A tyrosine on a loop of the target, an MmcQ-like protein from Flavobacteriia, stood out at this site because two helices of the starting 67-residue minibinder met over it. All structures and binding effects here were computed, not measured, and may be mistaken.

Target sequence: MNRDQVIHFCENLPHAEATFPFDEHTLVFKIAGKMFALLPLEKDPQMGLKFPPDLLEALRDEHPAIFHGAYMNPTHWGGVYLDGTAASGELQTWIKTSYNLVVAKLPRAQRTQYPLLP

Starting binder: GIEEFIKKEKSLFKKEAKAKKVDKKEVEDVFLGLIQAAADYEDSPEIEIYERAKELIDEAVEILKSS

Structure prediction before any mutation:
């Protein structure tokens, strides 16, 4: 998947909102007002996603599409190249994982409105 | 909230960086880090995450000074 296909996929996730909260060049996808994907549109095609810490550590060591951004929190956020290095199924799985991490941490009253993605 | 704070800080630093011809790529990377720290802080308001955000602001200042 390229950047445009990733944007389309995220836009079609249930309740997902495409926003520009910081400037017109930084696309942020939110669920329930909380960030799950970050796309800097002026850089080479890439995105930031939330990961479970154990999974992120393993992927960063083993997967060529996963990188550590210079100023990223290395425990919770992974950089993902959108240059064809990752398979479309892998990208979709990682995006859904980030979405579900956000949903899982919502207050109990909100969680019933935002089903976890299969 | 913290998003408005980051937006204001980014706008201020972009104006200063433009005036000093600073490398936009490094400043943008610092602000991507700030954005991610803000997202982490909203999930878990930890003093360590707040301190990380302050370190990133200091880094942006150092980039301006070195230009």
């Amino acid at each position: 998947m390229n950047r445009d296909q990733v944007i389309h996929f995220c836009e079609n996730l249930p309740h997902a909102e495409a926003t520009f909260p910081f400037d017109e060049h930084t696309l942020v996808f939110k669920i329930a007002g909380k960030m799950f994907a970050l796309l800097p549109l002026e850089k080479d095609p890439q995105m930031g996603l939330k990961f479970p810490p154990d999974l992120l550590e393993a992927l960063r060591d083993e997967h060529p599409a996963i990188f550590h951004g210079a100023y990223m929190n290395p425990t919770h956020w992974g950089g993902v190249y959108l240059d064809g290095t990752a398979a479309s199924g892998e990208l979709q799985t990682w995006i859904k994982t980030s979405y579900n991490l956000v949903v899982a941490k919502l207050p109990r009253a909100q969680r019933t409105q935002y089903p976890l993605l299969p | 909230g913290i998003e408005e704070f980051i937006k204001k800080e980014k706008s201020l630093f972009k104006k200063e960086a433009k005036a000093k011809k600073v490398d936009k790529k490094e400043v943008e990377d610092v602000f991507l880090g700030l954005i991610q720290a803000a997202a982490d802080y909203e999930d878990s308001p930890e003093i360590e995450i707040y301190e990380r955000a302050k370190e990133l602001i200091d880094e942006a200042v150092e980039i301006l000074k070195s230009s």

That tyrosine, Y71, lay against binder helices 2 and 3. Helix 2 also crossed the target's M35, L38 and W77, while helix 1 met the target loop carrying F22 and D23. Each step mutated the parent, meaning the best binder so far.

## Step 1

Changing E to D at position 26, L to A at 32, I to V at 35 and D to F at 43 gave weaker predicted binding than the parent. Binder L32 and I35 had both rested on target L38, and binder D43 had paired with target K50. The variant could not be placed reliably, so thinner hydrophobic packing and a lost salt bridge were only inferred causes.

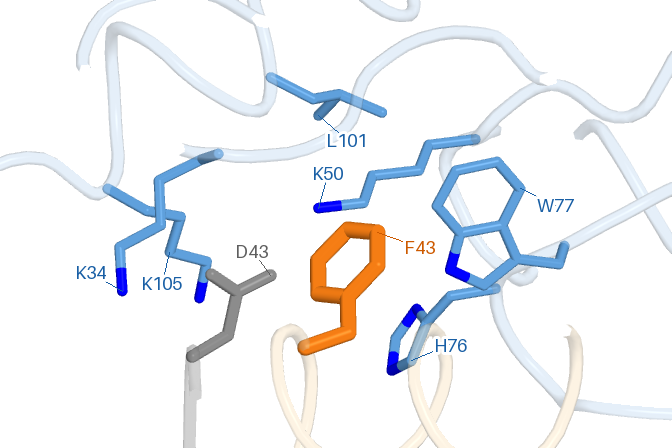
D to F at position 43 near target K50 and K105, with the old side chain gray, the new one orange and target residues blue. These views use one predicted model apiece and draw its polar contacts as dashes; the description keeps to bonds found in a majority of the models.

## Step 2

The mutations were K to H at position 10, V to L at 30, L to I at 32 and G to Y at 33, and the computed verdict was destabilizing for binding. Binder K10 had formed a salt bridge with target D23, and binder G33 had grazed target Y71. No dependable complex emerged, but a ring in place of glycine may have crowded that loop.

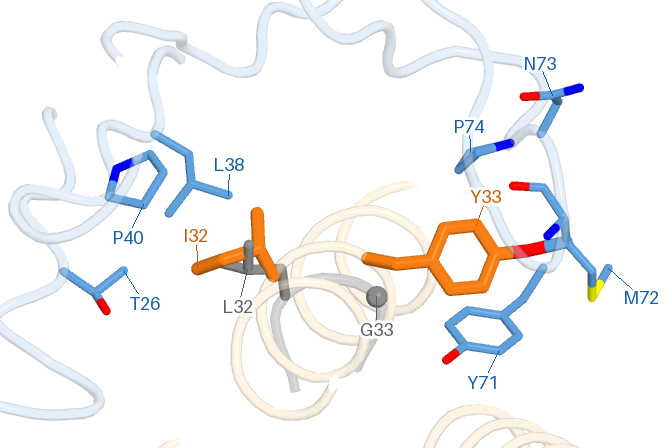
L to I at position 32 and G to Y at 33, near target L38, P40 and Y71.

## Step 3

Against the target, the variant with K to F at position 10, L to P at 32, G to L at 33 and D to R at 43 was predicted to perform worse than the parent. Its placement was uncertain. Proline could have distorted helix 2 where leucine had met target L38, P40 and K43, and arginine reversed the charge that had attracted target K50.

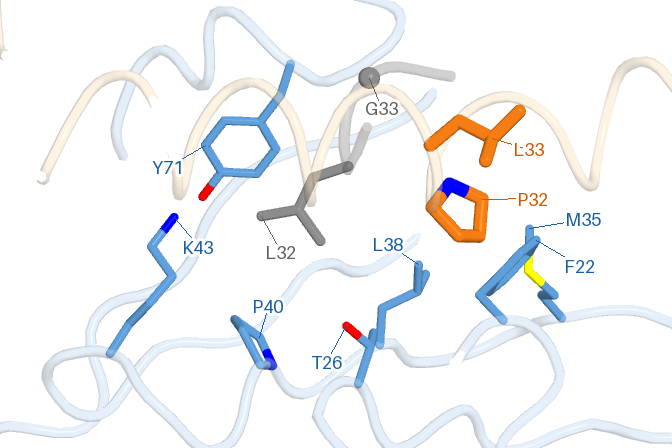
L to P at position 32 and G to L at 33, near target L38, P40 and Y71.

## Step 4

With E to W at position 28 and I to R at 35, predicted affinity was lower than the parent's. Replacing binder E28 removed a like charge near target E42, which might have helped alone. However, binder I35 had nestled among target F22, M35 and L38, where a charge would probably be costly to bury. The new contacts remained unresolved.

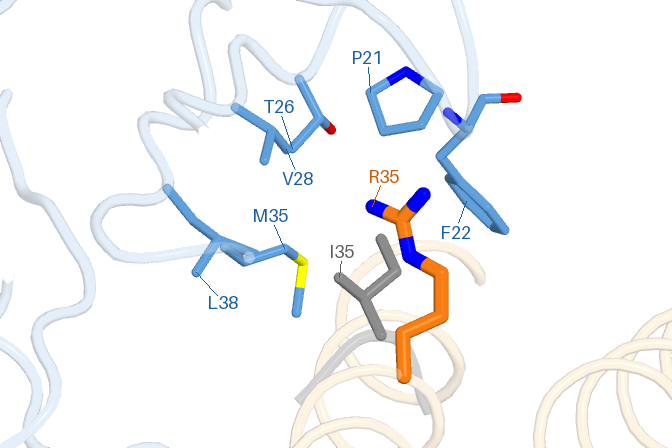
I to R at position 35, near target F22, M35 and L38.

## Step 5

As for K to Y at position 7 and G to L at 33, the binder ended up with poorer predicted binding and no well-defined position. Its K7 had lain against target F22, and its G33 beside target Y71. Either bulkier replacement might have held the helices away from the surface.

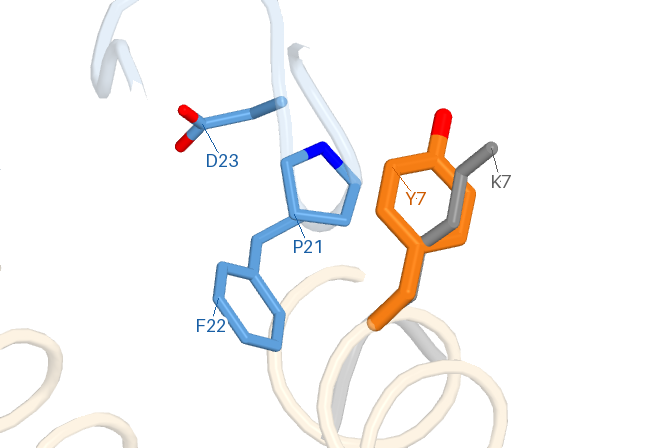
K to Y at position 7, near target P21, F22 and D23.

## Step 6

Changing D to E at position 29, A to L at 39, E to I at 42 and E to K at 59 weakened modelled binding. Binder A39 had fitted against target M35 and W77, perhaps leaving little room for leucine. The salt bridge from binder D29 to target K43 and the hydrogen bond from binder E59 to target Y71 were also at risk, though no trustworthy structure showed their fate.

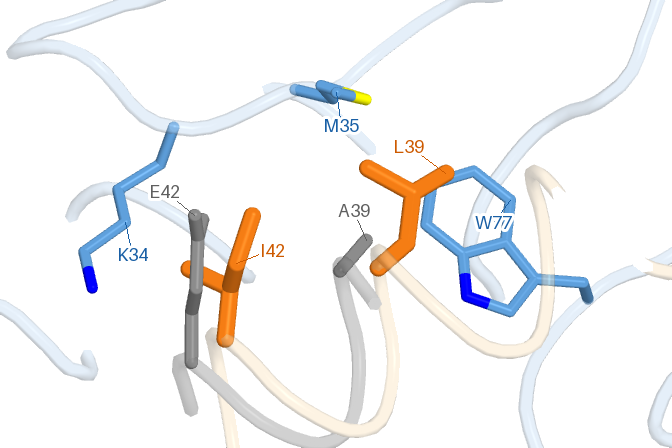
A to L at position 39 and E to I at 42, near target K34, M35 and W77.

## Step 7

For A to W at position 39 and D to Y at 40, the predicted verdict was a less stable complex. Binder D40 had hydrogen-bonded to target N73 and W77, next to the small binder A39. Two large rings plausibly overfilled this patch and broke those bonds, although the variant's arrangement was uncertain.

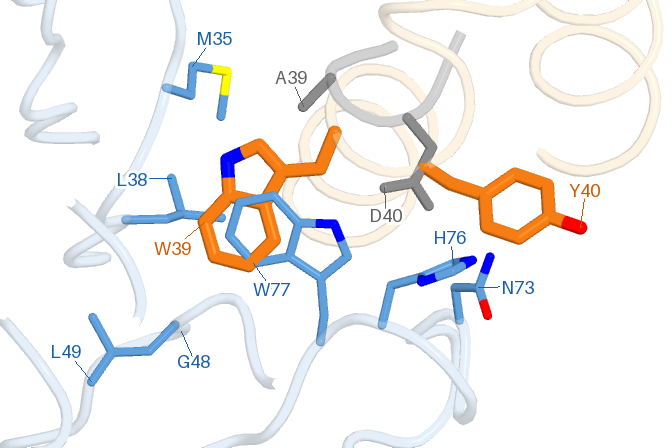
A to W at position 39 and D to Y at 40, laid onto the parent's pose near target M35, N73 and W77.

## Step 8

The variant with D to Y at position 29, L to I at 32 and L to V at 56 performed worse than the parent in prediction, and found no convincing fit. Tyrosine removed the charge that had paired with target K43. The β-branched replacements, less suited to helices than leucine, may also have loosened packing on target P40 and Y71.

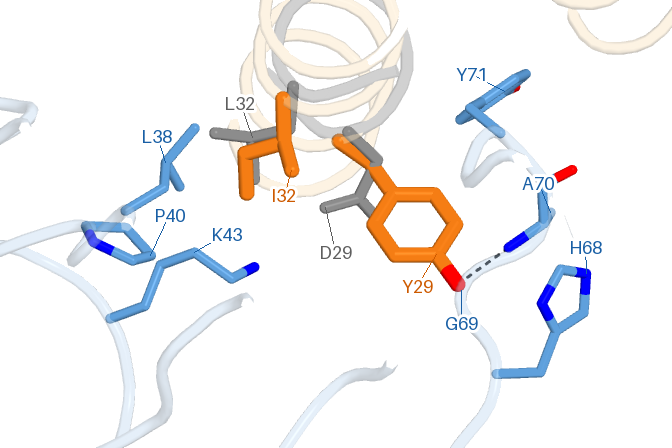
L to I at position 32 and D to Y at 29, near target P40, K43 and Y71.

## Step 9

With V to I at position 30 and G to V at 33, computed affinity fell below the parent's. Binder V30 had pressed on target Y71, which binder G33 only brushed. Both mutations added bulk beside that ring, suggesting crowding, but the modelled complex was too uncertain to confirm it.

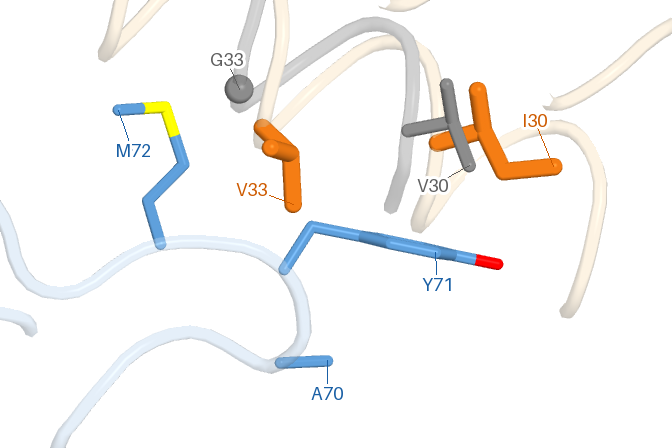
G to V at position 33 and V to I at 30, near target A70, Y71 and M72.

## Step 10

After K to L at position 14, E to M at 16 and Q to M at 36, the binder was expected to bind about as well as before, and the parent was retained. Binder Q36 had touched target L38, M72 and W77, whereas methionine kept only W77. Binder K14's salt bridge to target D23 disappeared, as did binder R52's hydrogen bond to the target Y71 backbone. Neither bond therefore seemed essential. Position 16 stayed off the interface.

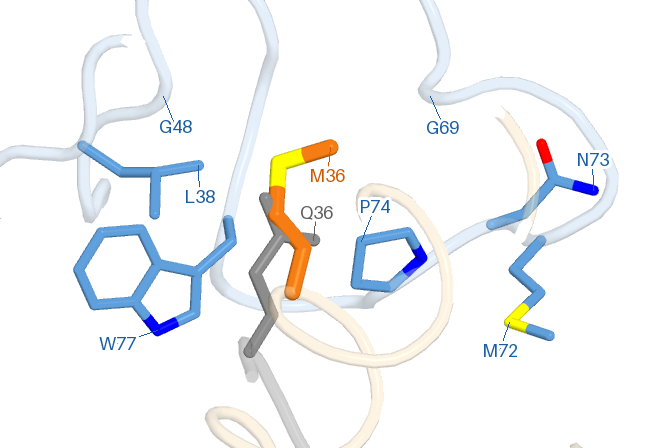
Q to M at position 36, near target L38, M72 and W77.

## Step 11

Changing I to A at position 6, K to V at 7 and E to Y at 59 left predicted binding weaker than the parent's. Binder I6 and K7 had both covered target F22, and shorter side chains probably covered it less well. Binder E59's hydrogen bond to target Y71 may also have gone, but the variant had no reliable placement.

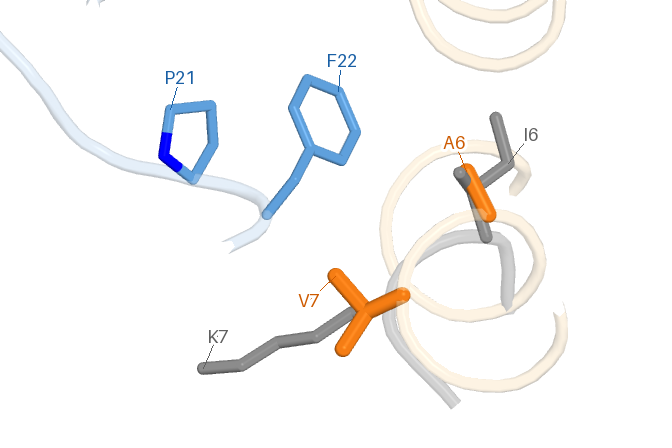
K to V at position 7 and I to A at 6, near target P21 and F22.

## Step 12

The mutations were K to M at position 14, K to G at 21, Q to Y at 36 and A to I at 53, and the computed verdict was stabilizing for binding. This variant became the parent.

Binder Y36 kept glutamine's contacts with target L38, M72 and W77 and also reached target G48. Glycine leaves space above a strand, and filling it with a ring plausibly improved packing. The other new residues made no lasting target contact, and position 14 gave up its salt bridge to target D23. They could still have affected the fold, so tyrosine could not take sole credit.

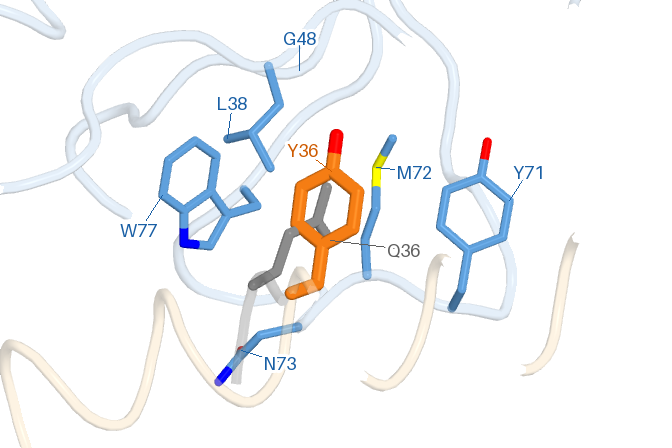
Q to Y at position 36, near target L38, G48, M72 and W77.

## Step 13

Against the target, the variant with F to K at position 5, L to F at 32 and L to A at 34 was predicted to underperform the new parent. Binder F32 kept target P40 and K43 and added T26. However, binder Y36 lost target M72, and binder D40 traded hydrogen bonds with target N73 and W77 for bonds to the T75 and H76 backbone. The larger ring, or lost hydrophobic bulk at positions 5 and 34, may have shifted helix 2.

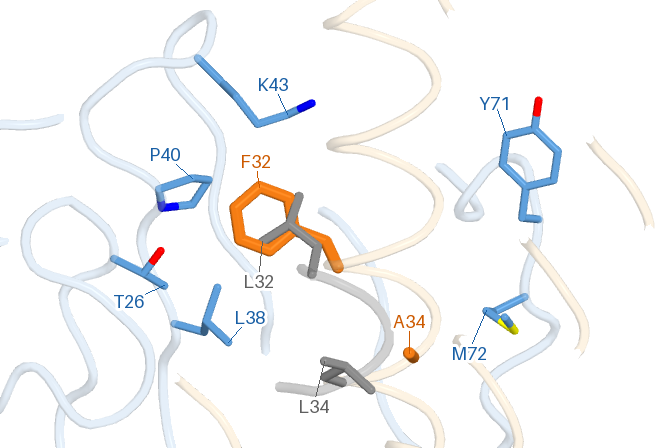
L to F at position 32 and L to A at 34, near target T26, P40 and M72.

## Step 14

With D to I at position 40 and E to R at 42, expected affinity was lower, and the complex was poorly defined. Isoleucine's side chain could not reproduce binder D40's hydrogen bonds to target N73 and W77. Binder E42 had lain against target K34 and M35, where the lysine might repel an arginine.

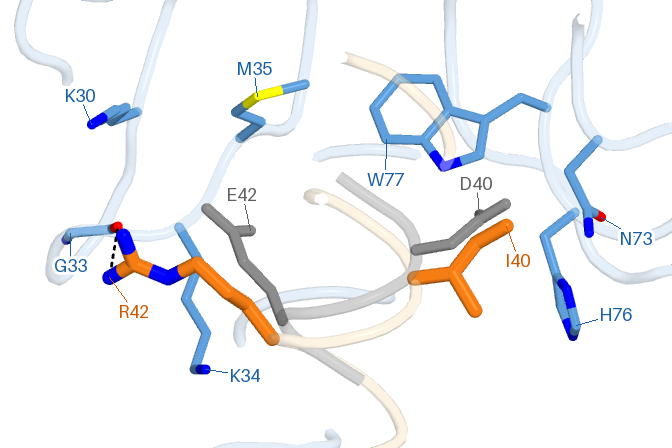
D to I at position 40 and E to R at 42, near target K34, N73 and W77.

## Step 15

As for E to Q at position 46 and I to P at 47, the binder ended up binding better in prediction, and both were carried forward. Neither position engaged the target before or after, though binder E26 regained a hydrogen bond to target Y71. Proline often suits the start of a helix and may have steadied helix 3.

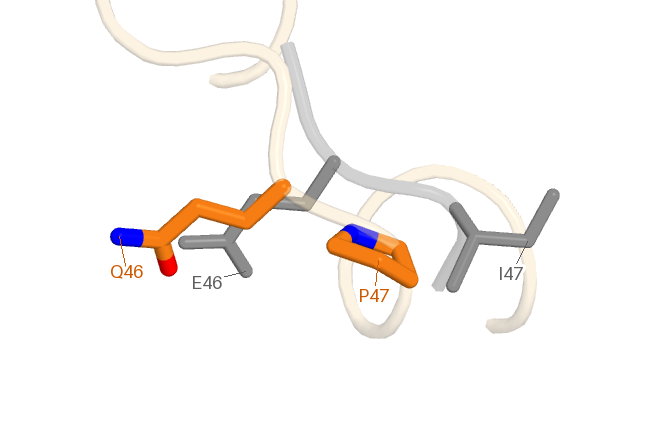
E to Q at position 46 and I to P at 47, with no target residue close enough to draw.

## Step 16

Changing K to E at position 7, A to L at 17 and F to Y at 31 gave weaker computed binding than the parent. Binder K7 had leaned on target F22, whereas glutamate merely skimmed target P21. Binder E3 and K10 also lost packing on that loop, suggesting a looser helix 1, and binder E26 lost its bond to target Y71. New contacts, from binder A39 to target M35 and faintly from binder Y31 to target F22, apparently did not compensate.

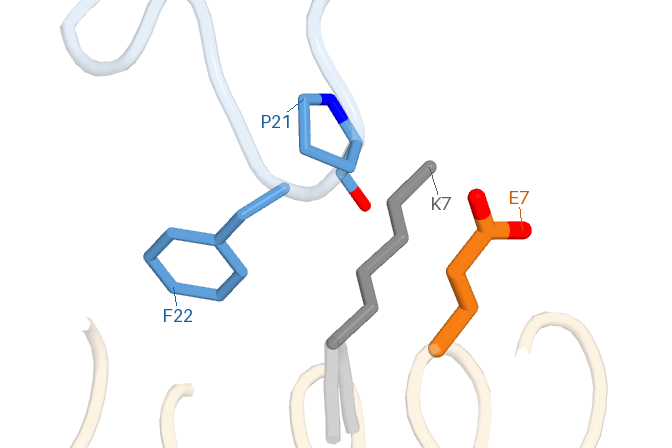
K to E at position 7, near target P21 and F22.

## Step 17

For K to E at position 8, F to L at 13 and L to V at 34, the predicted verdict was a more stable complex, making this the parent. None of these positions held a target contact before or after. Binder E3 gained target P21 and binder A38 gained target F22, but binder I35 and Y36 lost target M35, binder E26 lost its hydrogen bond, and binder E28 neared the like-charged target D23. These mixed shifts did not explain the gain.

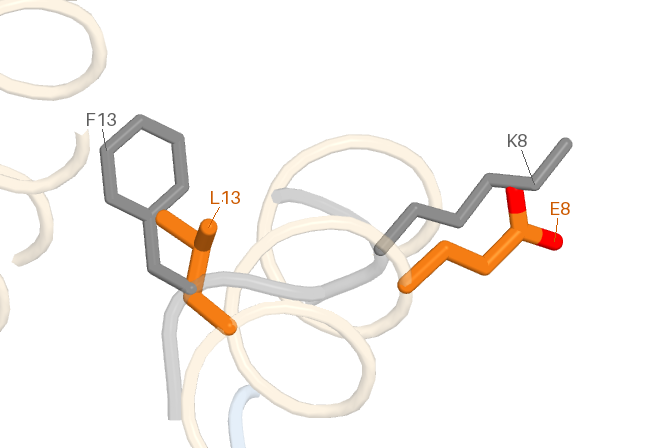
K to E at position 8 and F to L at 13, with no target residue in drawing range.

## Step 18

The variant with K to N at position 25 and K to R at 65 was predicted to outperform the parent, and replaced it. Neither position held on to the target, so the effect was presumably indirect. Binder I35 and Y36 recovered their packing on target M35 and binder D40 added a hydrogen bond to target H76, while binder A38 left target F22.

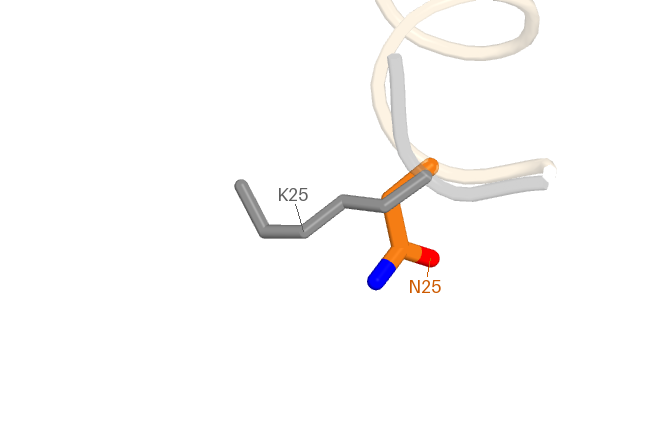
K to N at position 25, with no target residue near enough to show.

## Step 19

With K to D at position 7, Y to L at 36, E to R at 42 and D to W at 43, predicted affinity was far lower than the parent's, and no credible complex emerged. Binder Y36 had spanned target M35, L38, G48, M72 and W77, a reach leucine was unlikely to match. Aspartate probably also covered target F22 less well than lysine, and arginine may have repelled target K34. These costs could not be separated.

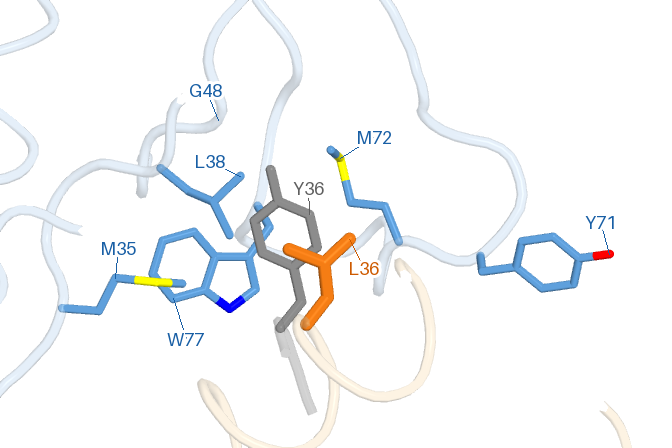
Y to L at position 36, laid onto the parent's pose near target L38, G48, M72 and W77.

## What the predictions favored

The best design came from step 18, with far better predicted binding than the start and a confidently modelled interface.

Final binder: GIEEFIKEEKSLLMKEAKAKGVDKNEVEDVFLGVIYAAADYEDSPQPEIYERIKELIDEAVEILRSS

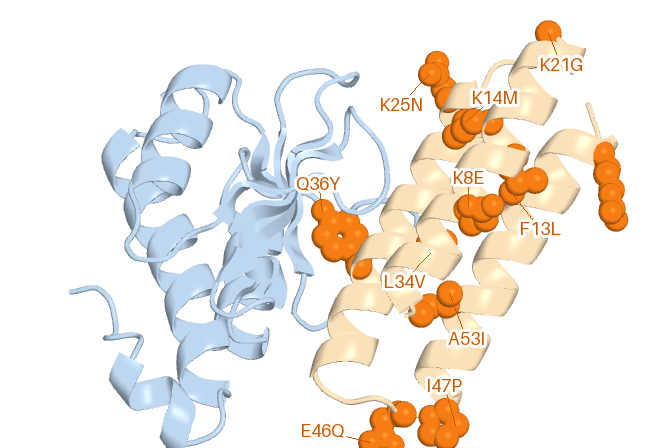
The final complex, with the target pale blue, the binder pale orange and side chains that differ from the start as orange spheres.

The predictions favored an interface carried by binder helix 2. Its hydrophobic center placed L32 on target P40 and K43, I35 on target F22, M35 and L38, the aromatic Y36 over target G48, and a small A39 against target M35 and W77. Acidic binder residues flanked it, with D29 pairing with target K43 and D40 hydrogen-bonding to target N73, H76 and W77. Binder V30 and L56 supplied nonpolar packing for target Y71. On helix 1, I6 and the long K7 covered target F22, while binder E3 and K10 formed salt bridges with target K30 and D23, respectively.

Mutations always came in groups, so preferences at single positions remained inferences, and several gains came from mutations outside the interface. The predictions favored keeping binder L32 and I35, and avoiding added bulk at positions 30, 33 and 39, loss of the acids at 29 and 40, arginine at 42, and short or acidic side chains at 7.